Refining a nanobody against a Rhodococcus anti-sigma factor

The nanobody covers a largely helical surface on an anti-sigma factor from Rhodococcus. One helix presents a pair of aspartates and a leucine, while another offers a row of hydrophobic side chains bordered by charged ones.

Target sequence: MPSAPEPEPGGAGIPTTLSVPALHAQLPVVRMLTEMVAMHSGCTLDQVSDLKLAVDQICTLLIDAAAPASEITCRFHGGREVFDIEVTATTVRPWRPAPDSLDWRIVELLADTVSASETPSPNGETAESTVKLSIGMPA

Starting nanobody sequence: QVQLQESGGGLVQAGGSLRLSCAASGNTESMRAMGWYRQAPGKEREFVAAISRSGRTIYADSVKGRFTISRDNAKNTVYLQMNSLKPEDTAVYYCASFPEKYWGQGTQVTVSS

Here is the predicted structure of the unmutated complex.
Amino acid sequence: MPSAPEPEPGGAGIPTTLSVPALHAQLPVVRMLTEMVAMHSGCTLDQVSDLKLAVDQICTLLIDAAAPASEITCRFHGGREVFDIEVTATTVRPWRPAPDSLDWRIVELLADTVSASETPSPNGETAESTVKLSIGMPA
Amino acid sequence: QVQLQESGGGLVQAGGSLRLSCAASGNTESMRAMGWYRQAPGKEREFVAAISRSGRTIYADSVKGRFTISRDNAKNTVYLQMNSLKPEDTAVYYCASFPEKYWGQGTQVTVSS
């Protein structure tokens, strides 16, 4: 019989998911969880500050486009080499980031990779819109 | 409240260099990212460069390779090293912080041909 698994040392994180109403008033909760997960995953204080700003900007953009009474979901994963954040909301169509806007340019500043995608609903009136970002972590 | 104070502007000949500074004071904990914008006569204010707290940078295409943004977090100061200056770089340069979008009063840069 294999022994019970040992806790994994450093580097590898447990995925954490947070869903809240898509409201600006919920951003403090999102920022607090971002900080806690990023610090647990070994991000520096300056990286934590950058990630909190990135999440704040992404959530603001998605909440501004969110369908009424919808939720915003944040998924965090700290790997050994990469820290990932994925933010998803139900948005009215058409939603897309404005690539030359200051708001989106700031998101691009704060991560190594950023992408946005959407999957339209069957009736075409809304979409599931996702923004993914990642930063590299020192080895 | 955050106050931003620019310095280092002036008159310089084309091909020359200037270094701008932006010192922040007040409740600087809110300062996550900082950057520079500029406004030439008769034009809209445009983005120049930004730097994150961890040192990530982005630049407008028109200044890439000529301008370098840097910061000293201990002094709450951001710098813009401007090399190979051209007359089209003539503008008032504004320091800004994010996300609250605080602005400085601006410093004039004039590049003569």
């Amino acid at each position: 019989m294999p022994s019970a698994p040992e806790p994994e040392p450093g580097g590898a994180g447990i995925p954490t998911t947070l869903s809240v109403p898509a409201l600006h008033a919920q951003l403090p909760v999102v920022r607090m969880l971002t900080e806690m997960v990023a610090m647990h995953s070994g991000c520096t204080l300056d990286q934590v500050s950058d990630l909190k700003l990135a999440v704040d900007q992404i959530c603001t953009l998605l909440i501004d486009a969110a369908a009424p009474a919808s939720e915003i979901t944040c998924r965090f994963h700290g790997g050994r080499e990469v820290f990932d954040i994925e933010v998803t909301a139900t948005t009215v169509r058409p939603w897309r980031p404005a690539p030359d806007s200051l708001d989106w340019r700031i998101v691009e500043l704060l991560a190594d990779t950023v992408s946005a995608s959407e999957t339209p609903s069957p009736n075409g009136e809304t979409a599931e819109s996702t923004v993914k970002l990642s930063i590299g972590m020192p080895a | 409240q955050v106050q931003l104070q620019e310095s280092g502007g002036g008159l310089v000949q084309a091909g020359g260099s200037l270094r701008l500074s932006c010192a922040a004071s007040g409740n600087t904990e809110s300062m996550r990212a900082m950057g520079w914008y500029r406004q030439a006569p008769g034009k809209e204010r445009e983005f120049v460069a930004a730097i994150s707290r961890s040192g990530r940078t982005i630049y407008a295409d028109s200044v890439k390779g000529r301008f370098t943004i840097s910061r000293d977090n201990a002094k709450n100061t951001v710098y813009l090293q401007m090399n190979s200056l051209k007359p089209e770089d003539t503008a008032v340069y504004y320091c800004a912080s994010f996300p609250e979008k605080y602005w400085g009063q601006g410093t004039q840069v004039t590049v003569s041909s």

Residues are numbered sequentially along each chain, without an antibody numbering scheme. All structures and binding effects described here are computer predictions, not laboratory measurements.

At the outset, the binder's CDR2 loop reaches from target Asp46 and Asp50 across Leu109 to Asp112. CDR1 meets target Leu53, while CDR3 and the framework cover the region from target Leu102 to Ile106. Each design makes one replacement in the working design, the best sequence so far, and is compared with it.

The first design changes binder Ser52 to Thr in CDR2. The serine hydrogen-bonds to target Asp50 and rests against target Leu109. Computed binding goes down sharply. Threonine keeps the leucine contact but loses the hydrogen bond, and the backbones of binder Arg53 and Ser54 also let go of Asp50. The added methyl group probably crowds a tight spot and disturbs the loop.

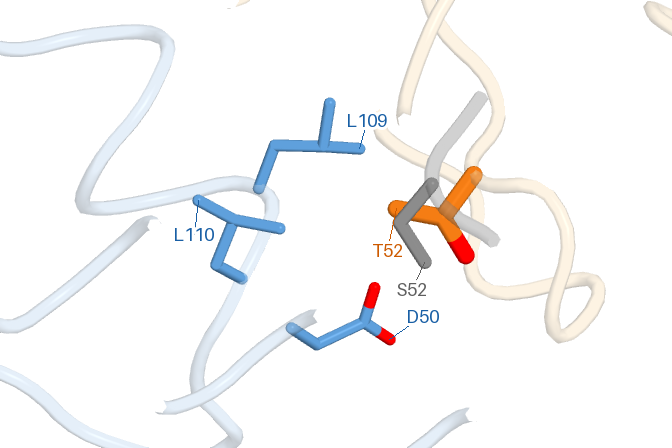
Binder Ser52 to Thr near target Asp50, Leu109 and Leu110, with the old side chain in gray, the new one in orange and target residues in blue. Each close-up shows one of several predicted models, with close polar atoms joined by dashes; some don't hold up in repeat predictions, and the text doesn't count them.

The same serine, between target Asp50 and Leu109, is next replaced by Arg. This is predicted to be strongly deleterious. No reliable binding arrangement emerges, so the new contacts are unknown. Although arginine could in principle pair with the aspartate, it is probably too large for the space.

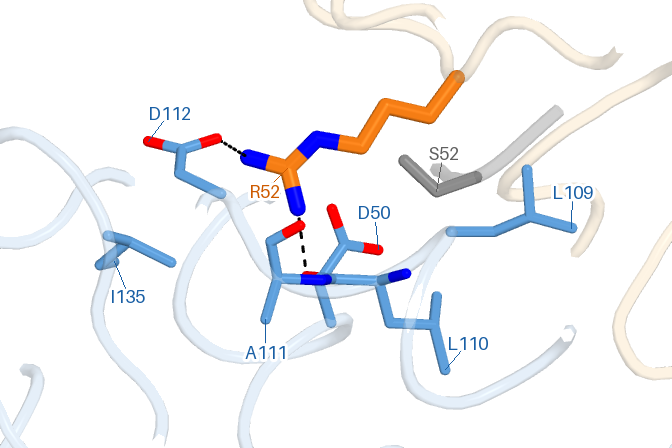
Binder Ser52 to Arg, with target Asp50, Leu109, Leu110 and Asp112.

Further along CDR2, binder Arg56 lies against target Leu109, Leu110 and Ala111 and forms a salt bridge with target Asp112. Changing Arg56 to Phe brings a large fall in computed binding, and the complex cannot be modelled with confidence. An aromatic ring can cover leucines but cannot form a salt bridge, so the missing charge is a plausible cause.

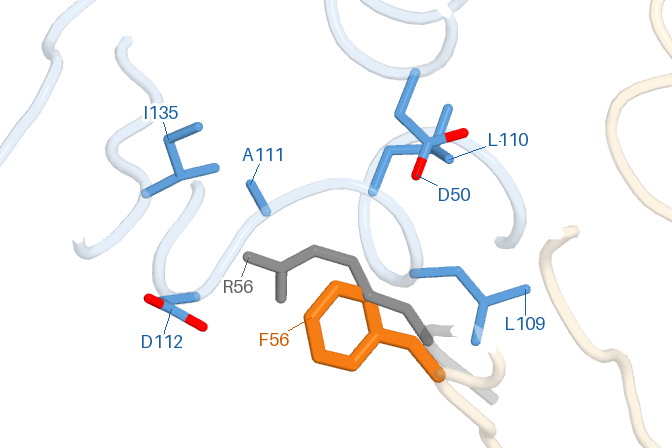
Binder Arg56 to Phe, with target Leu109, Leu110, Ala111 and Asp112.

Binder Ser54, also in CDR2, touches target Asp46 and Gln47 and hydrogen-bonds to target Asp50 through both side chain and backbone. With Ser54 to His, computed binding goes down. Histidine still bonds to Asp50, but the backbone bond is lost, as are the bonds that binder Ser52 and Arg53 made to that aspartate. Binder Arg32 gains salt bridges to both aspartates, apparently without making up for the disruption caused by the bulky ring.

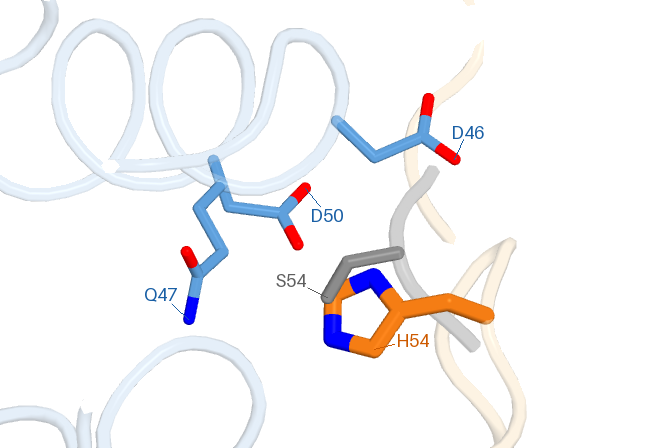
Binder Ser54 to His, with target Asp46, Gln47 and Asp50.

Another design changes binder Ser52 to Val, at the hydroxyl's contact with target Asp50 beside Leu109. The predicted effect is severely deleterious, and the binder's placement becomes uncertain. Valine branches as threonine does and has no hydroxyl, so it may both crowd the site and leave the aspartate facing a nonpolar group.

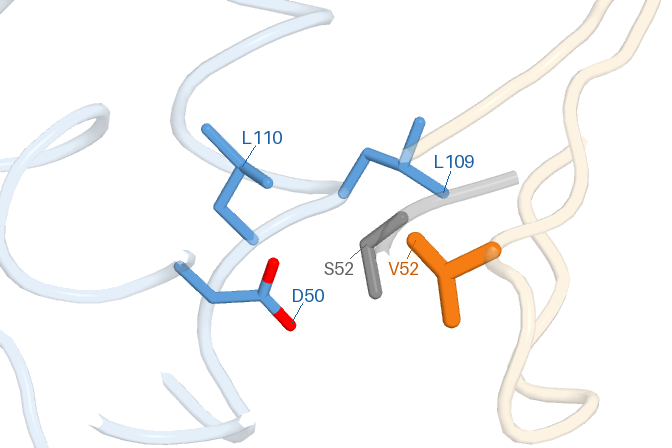
Binder Ser52 to Val, with target Asp50, Leu109 and Leu110.

Binder Ser52 to Asn puts an amide where the serine meets target Asp50 and Leu109. Computed binding drops steeply, again without a dependable model of the complex. Asparagine can donate hydrogen bonds, so polarity alone seems insufficient. All four substitutes are larger than serine, which points to limited room.

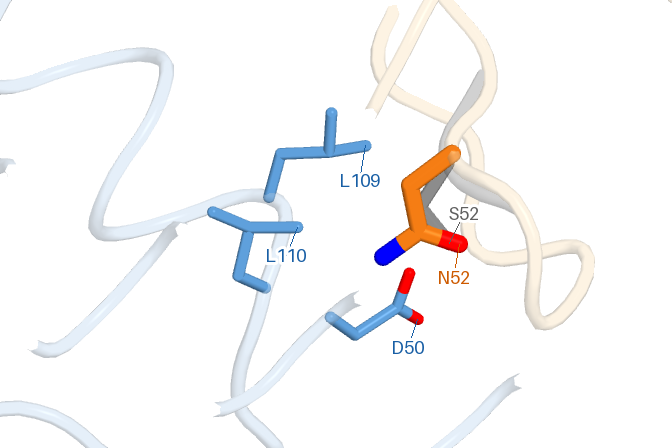
Binder Ser52 to Asn, laid onto the earlier design's pose, with target Asp50, Leu109 and Leu110.

Binder Ile58 in CDR2 sits against target Arg105 and Leu109. Replacing Ile58 with Leu is predicted to be beneficial, and this becomes the working design. Leucine keeps both contacts, and binder Ala50 now also meets Leu109. Moving the side chain's branch one carbon outward may let these hydrophobic groups fit together more closely.

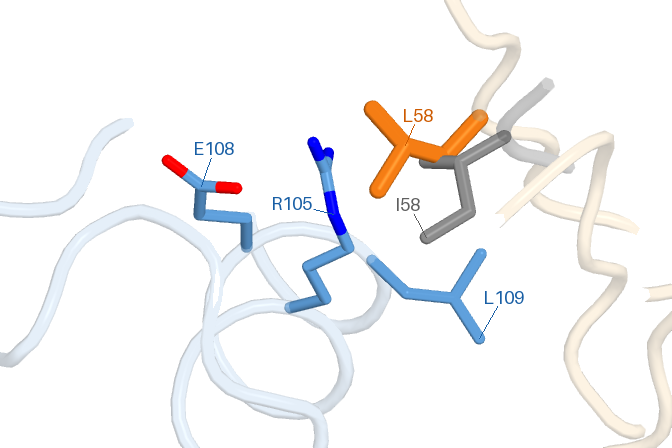
Binder Ile58 to Leu, with target Arg105, Glu108 and Leu109.

With Leu58 in place, the next design changes binder Ser54 to Lys, where the serine contacts target Asp46, Gln47 and Asp50. Computed binding goes far down. The binder shifts, and the lysine only grazes target Asp50, Leu110 and Asp112. Binder Ser52 loses its hydrogen bond and Arg53 its salt bridge, although Arg32 picks up both Asp46 and Asp50. A long side chain seems unable to make the short-range bonds this position needs, even with a complementary charge.

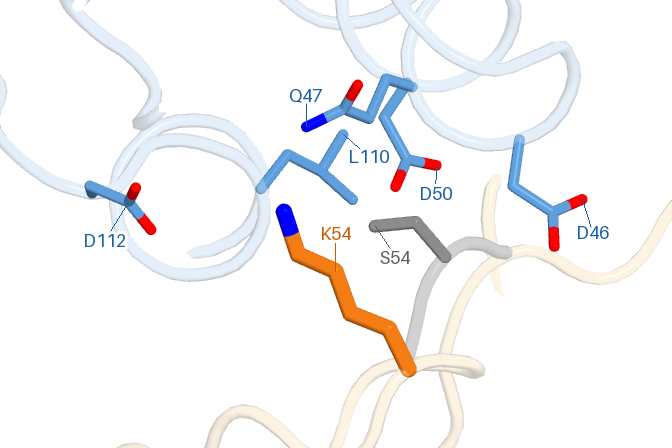
Binder Ser54 to Lys, with target Asp46, Asp50, Leu110 and Asp112.

In the working design, binder Arg56 hydrogen-bonds to the backbone of target Leu109 and Ala111, touches Leu110 and Ala111, and pairs with Asp112. Arg56 to Lys is predicted to be neutral, so arginine stays. Lysine gives up the backbone bonds but retains the Leu110 contact and the salt bridge. This suggests that a positive charge on a long side chain matters more than those bonds.

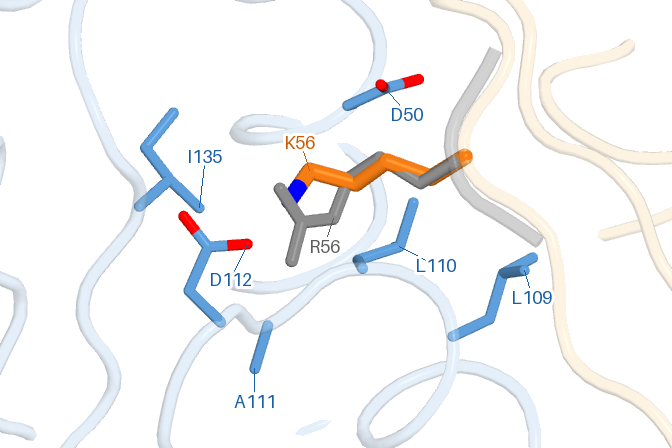
Binder Arg56 to Lys, with target Leu109, Leu110, Ala111 and Asp112.

In CDR1, binder Arg32 contacts target Ser49 and Leu53 and lies close to the like charge of target Lys52. When Arg32 is changed to Gln, computed binding goes up, and the replacement is carried forward. Glutamine keeps the Leu53 contact and hydrogen-bonds to Ser49, and removing the charge probably relieves repulsion. Elsewhere, binder Tyr37 gains a bond to the backbone of target Asp100, and binder Leu58 reaches target Glu108. The gain comes despite the loss of binder Ser52's bond to Asp50 and binder Arg53's salt bridge to Asp46, so neither appears essential.

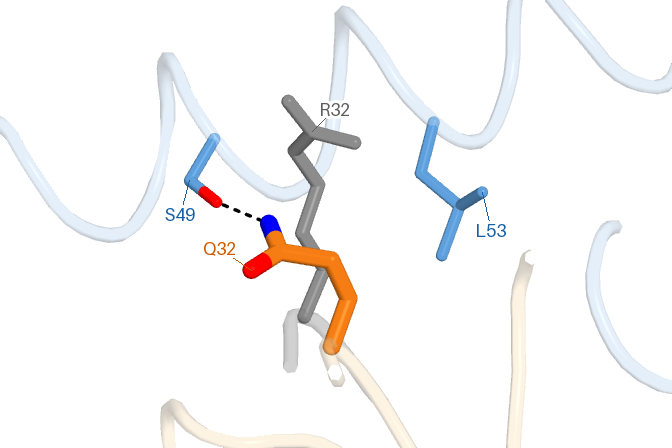
Binder Arg32 to Gln, with target Ser49 and Leu53.

Binder Ser54 now touches target Asp46 and hydrogen-bonds to target Asp50. Ser54 to Thr is predicted to be beneficial and joins Leu58 and Gln32 in the working design. Threonine preserves both interactions and adds close packing against Asp50. This site apparently has room for an extra methyl group beside the hydroxyl, though it suits neither a ring nor a long chain.

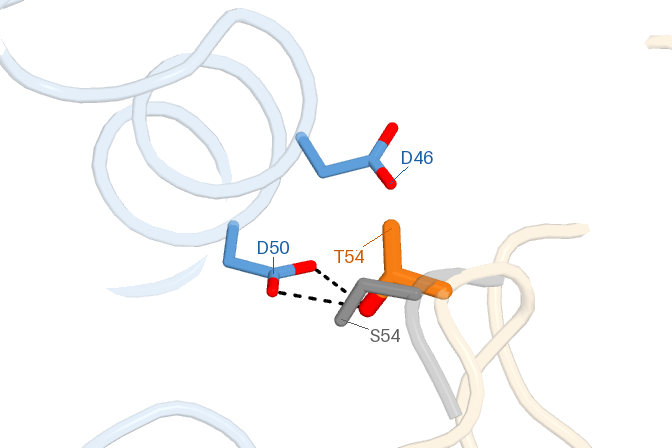
Binder Ser54 to Thr, with target Asp46 and Asp50.

Binder Ala33 in CDR1 makes only glancing contact with target Ile106 and Leu109. Changing Ala33 to Ser leaves computed binding essentially unchanged, and alanine is retained. Serine is just as loosely engaged, so its hydroxyl seems to find little to gain or disturb.

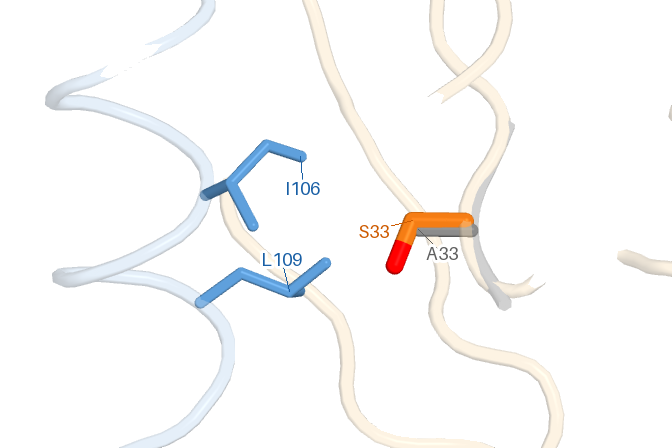
Binder Ala33 to Ser, with target Ile106 and Leu109.

Binder Ala50 to Gly removes a CDR2 methyl group that rests on target Leu109. The prediction is neutral, and the working design stands. Glycine hardly reaches the leucine, and binder Leu58 loses contact with target Arg105. These contacts alone do not explain why the change costs so little.

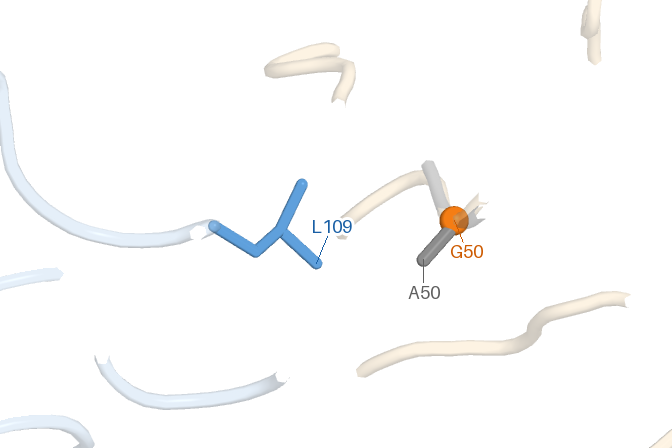
Binder Ala50 to Gly, with target Leu109.

Its neighbor, binder Ile51, only brushes target Leu109. With Ile51 to Leu, computed binding holds steady, and the replacement is not kept. Leucine makes the same faint contact, so its different shape probably goes unnoticed by the target.

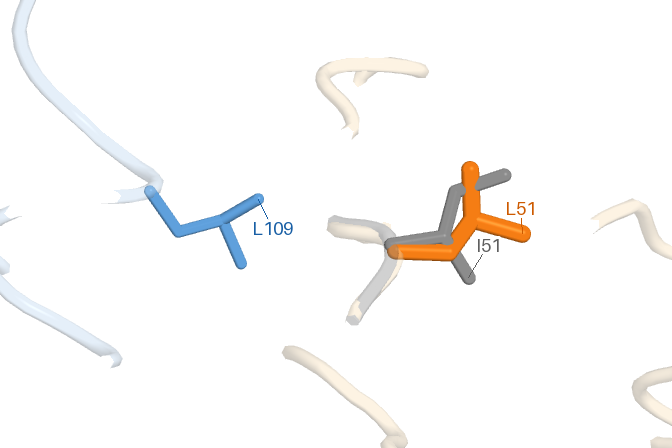
Binder Ile51 to Leu, with target Leu109.

Binder Arg56 to Ser shortens the side chain that runs along target Leu109 to Ala111 and pairs with target Asp112. The replacement is predicted to be highly deleterious and is dropped. Serine makes only a faint contact with Leu109, the salt bridge disappears, and binder Tyr37 and Phe47 lose hydrogen bonds to target Leu102 and Asp100, respectively. Taken with the phenylalanine and lysine results, this suggests that reaching Asp112 with a positive charge helps hold the whole binder in position.

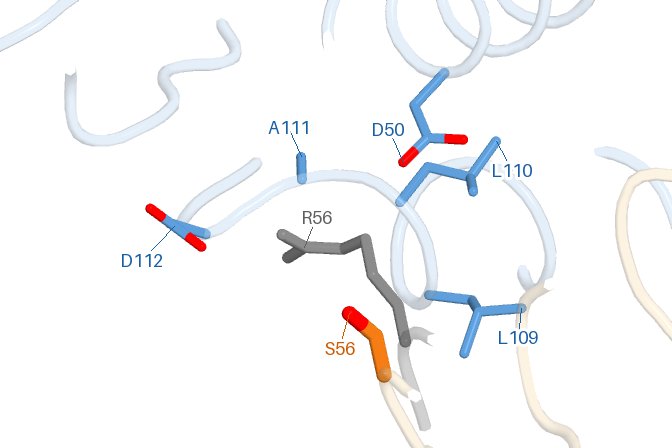
Binder Arg56 to Ser, with target Leu109, Leu110, Ala111 and Asp112.

The best design overall combines Ile58 to Leu, Arg32 to Gln and Ser54 to Thr. It is predicted to bind far better than the starting nanobody, and its interface is modelled with confidence.

Final nanobody sequence: QVQLQESGGGLVQAGGSLRLSCAASGNTESMQAMGWYRQAPGKEREFVAAISRTGRTLYADSVKGRFTISRDNAKNTVYLQMNSLKPEDTAVYYCASFPEKYWGQGTQVTVSS

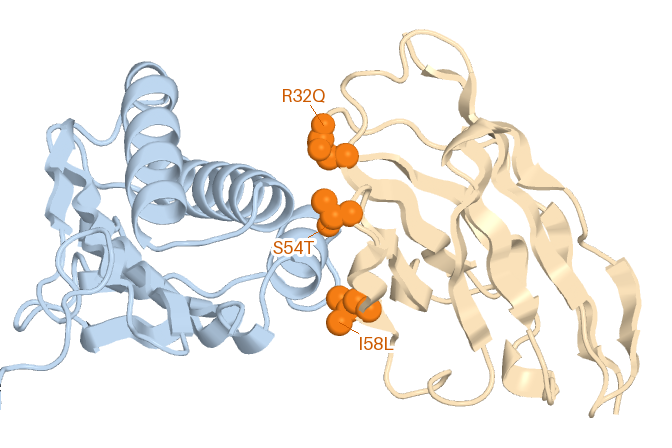
The whole final complex, with the target in pale blue, the binder in pale orange and the side chains that differ from the start as orange spheres.

For this target, the predictions favor a CDR2 that places a small hydroxyl-bearing residue at binder position 54, preferably threonine, against target Asp50, and arginine or lysine at position 56 against target Asp112. Between them, position 52 is best left as serine. Around target Leu109 they favor leucine over isoleucine at binder position 58, and near target Leu53 and Lys52 they favor uncharged glutamine over arginine at binder position 32.

The rest of the modelled interface is carried by binder residues that were never varied. Aromatic Tyr37, Phe47 and Phe98 together cover target Leu53, Leu102, Arg105 and Ile106, while binder Lys101 pairs with target Asp103. Binder positions 33, 50 and 51 tolerate the conservative replacements tried but show no predicted gain. The predictions argue against enlarging position 52, putting a bulky or long side chain at 54, or removing the positive charge at 56.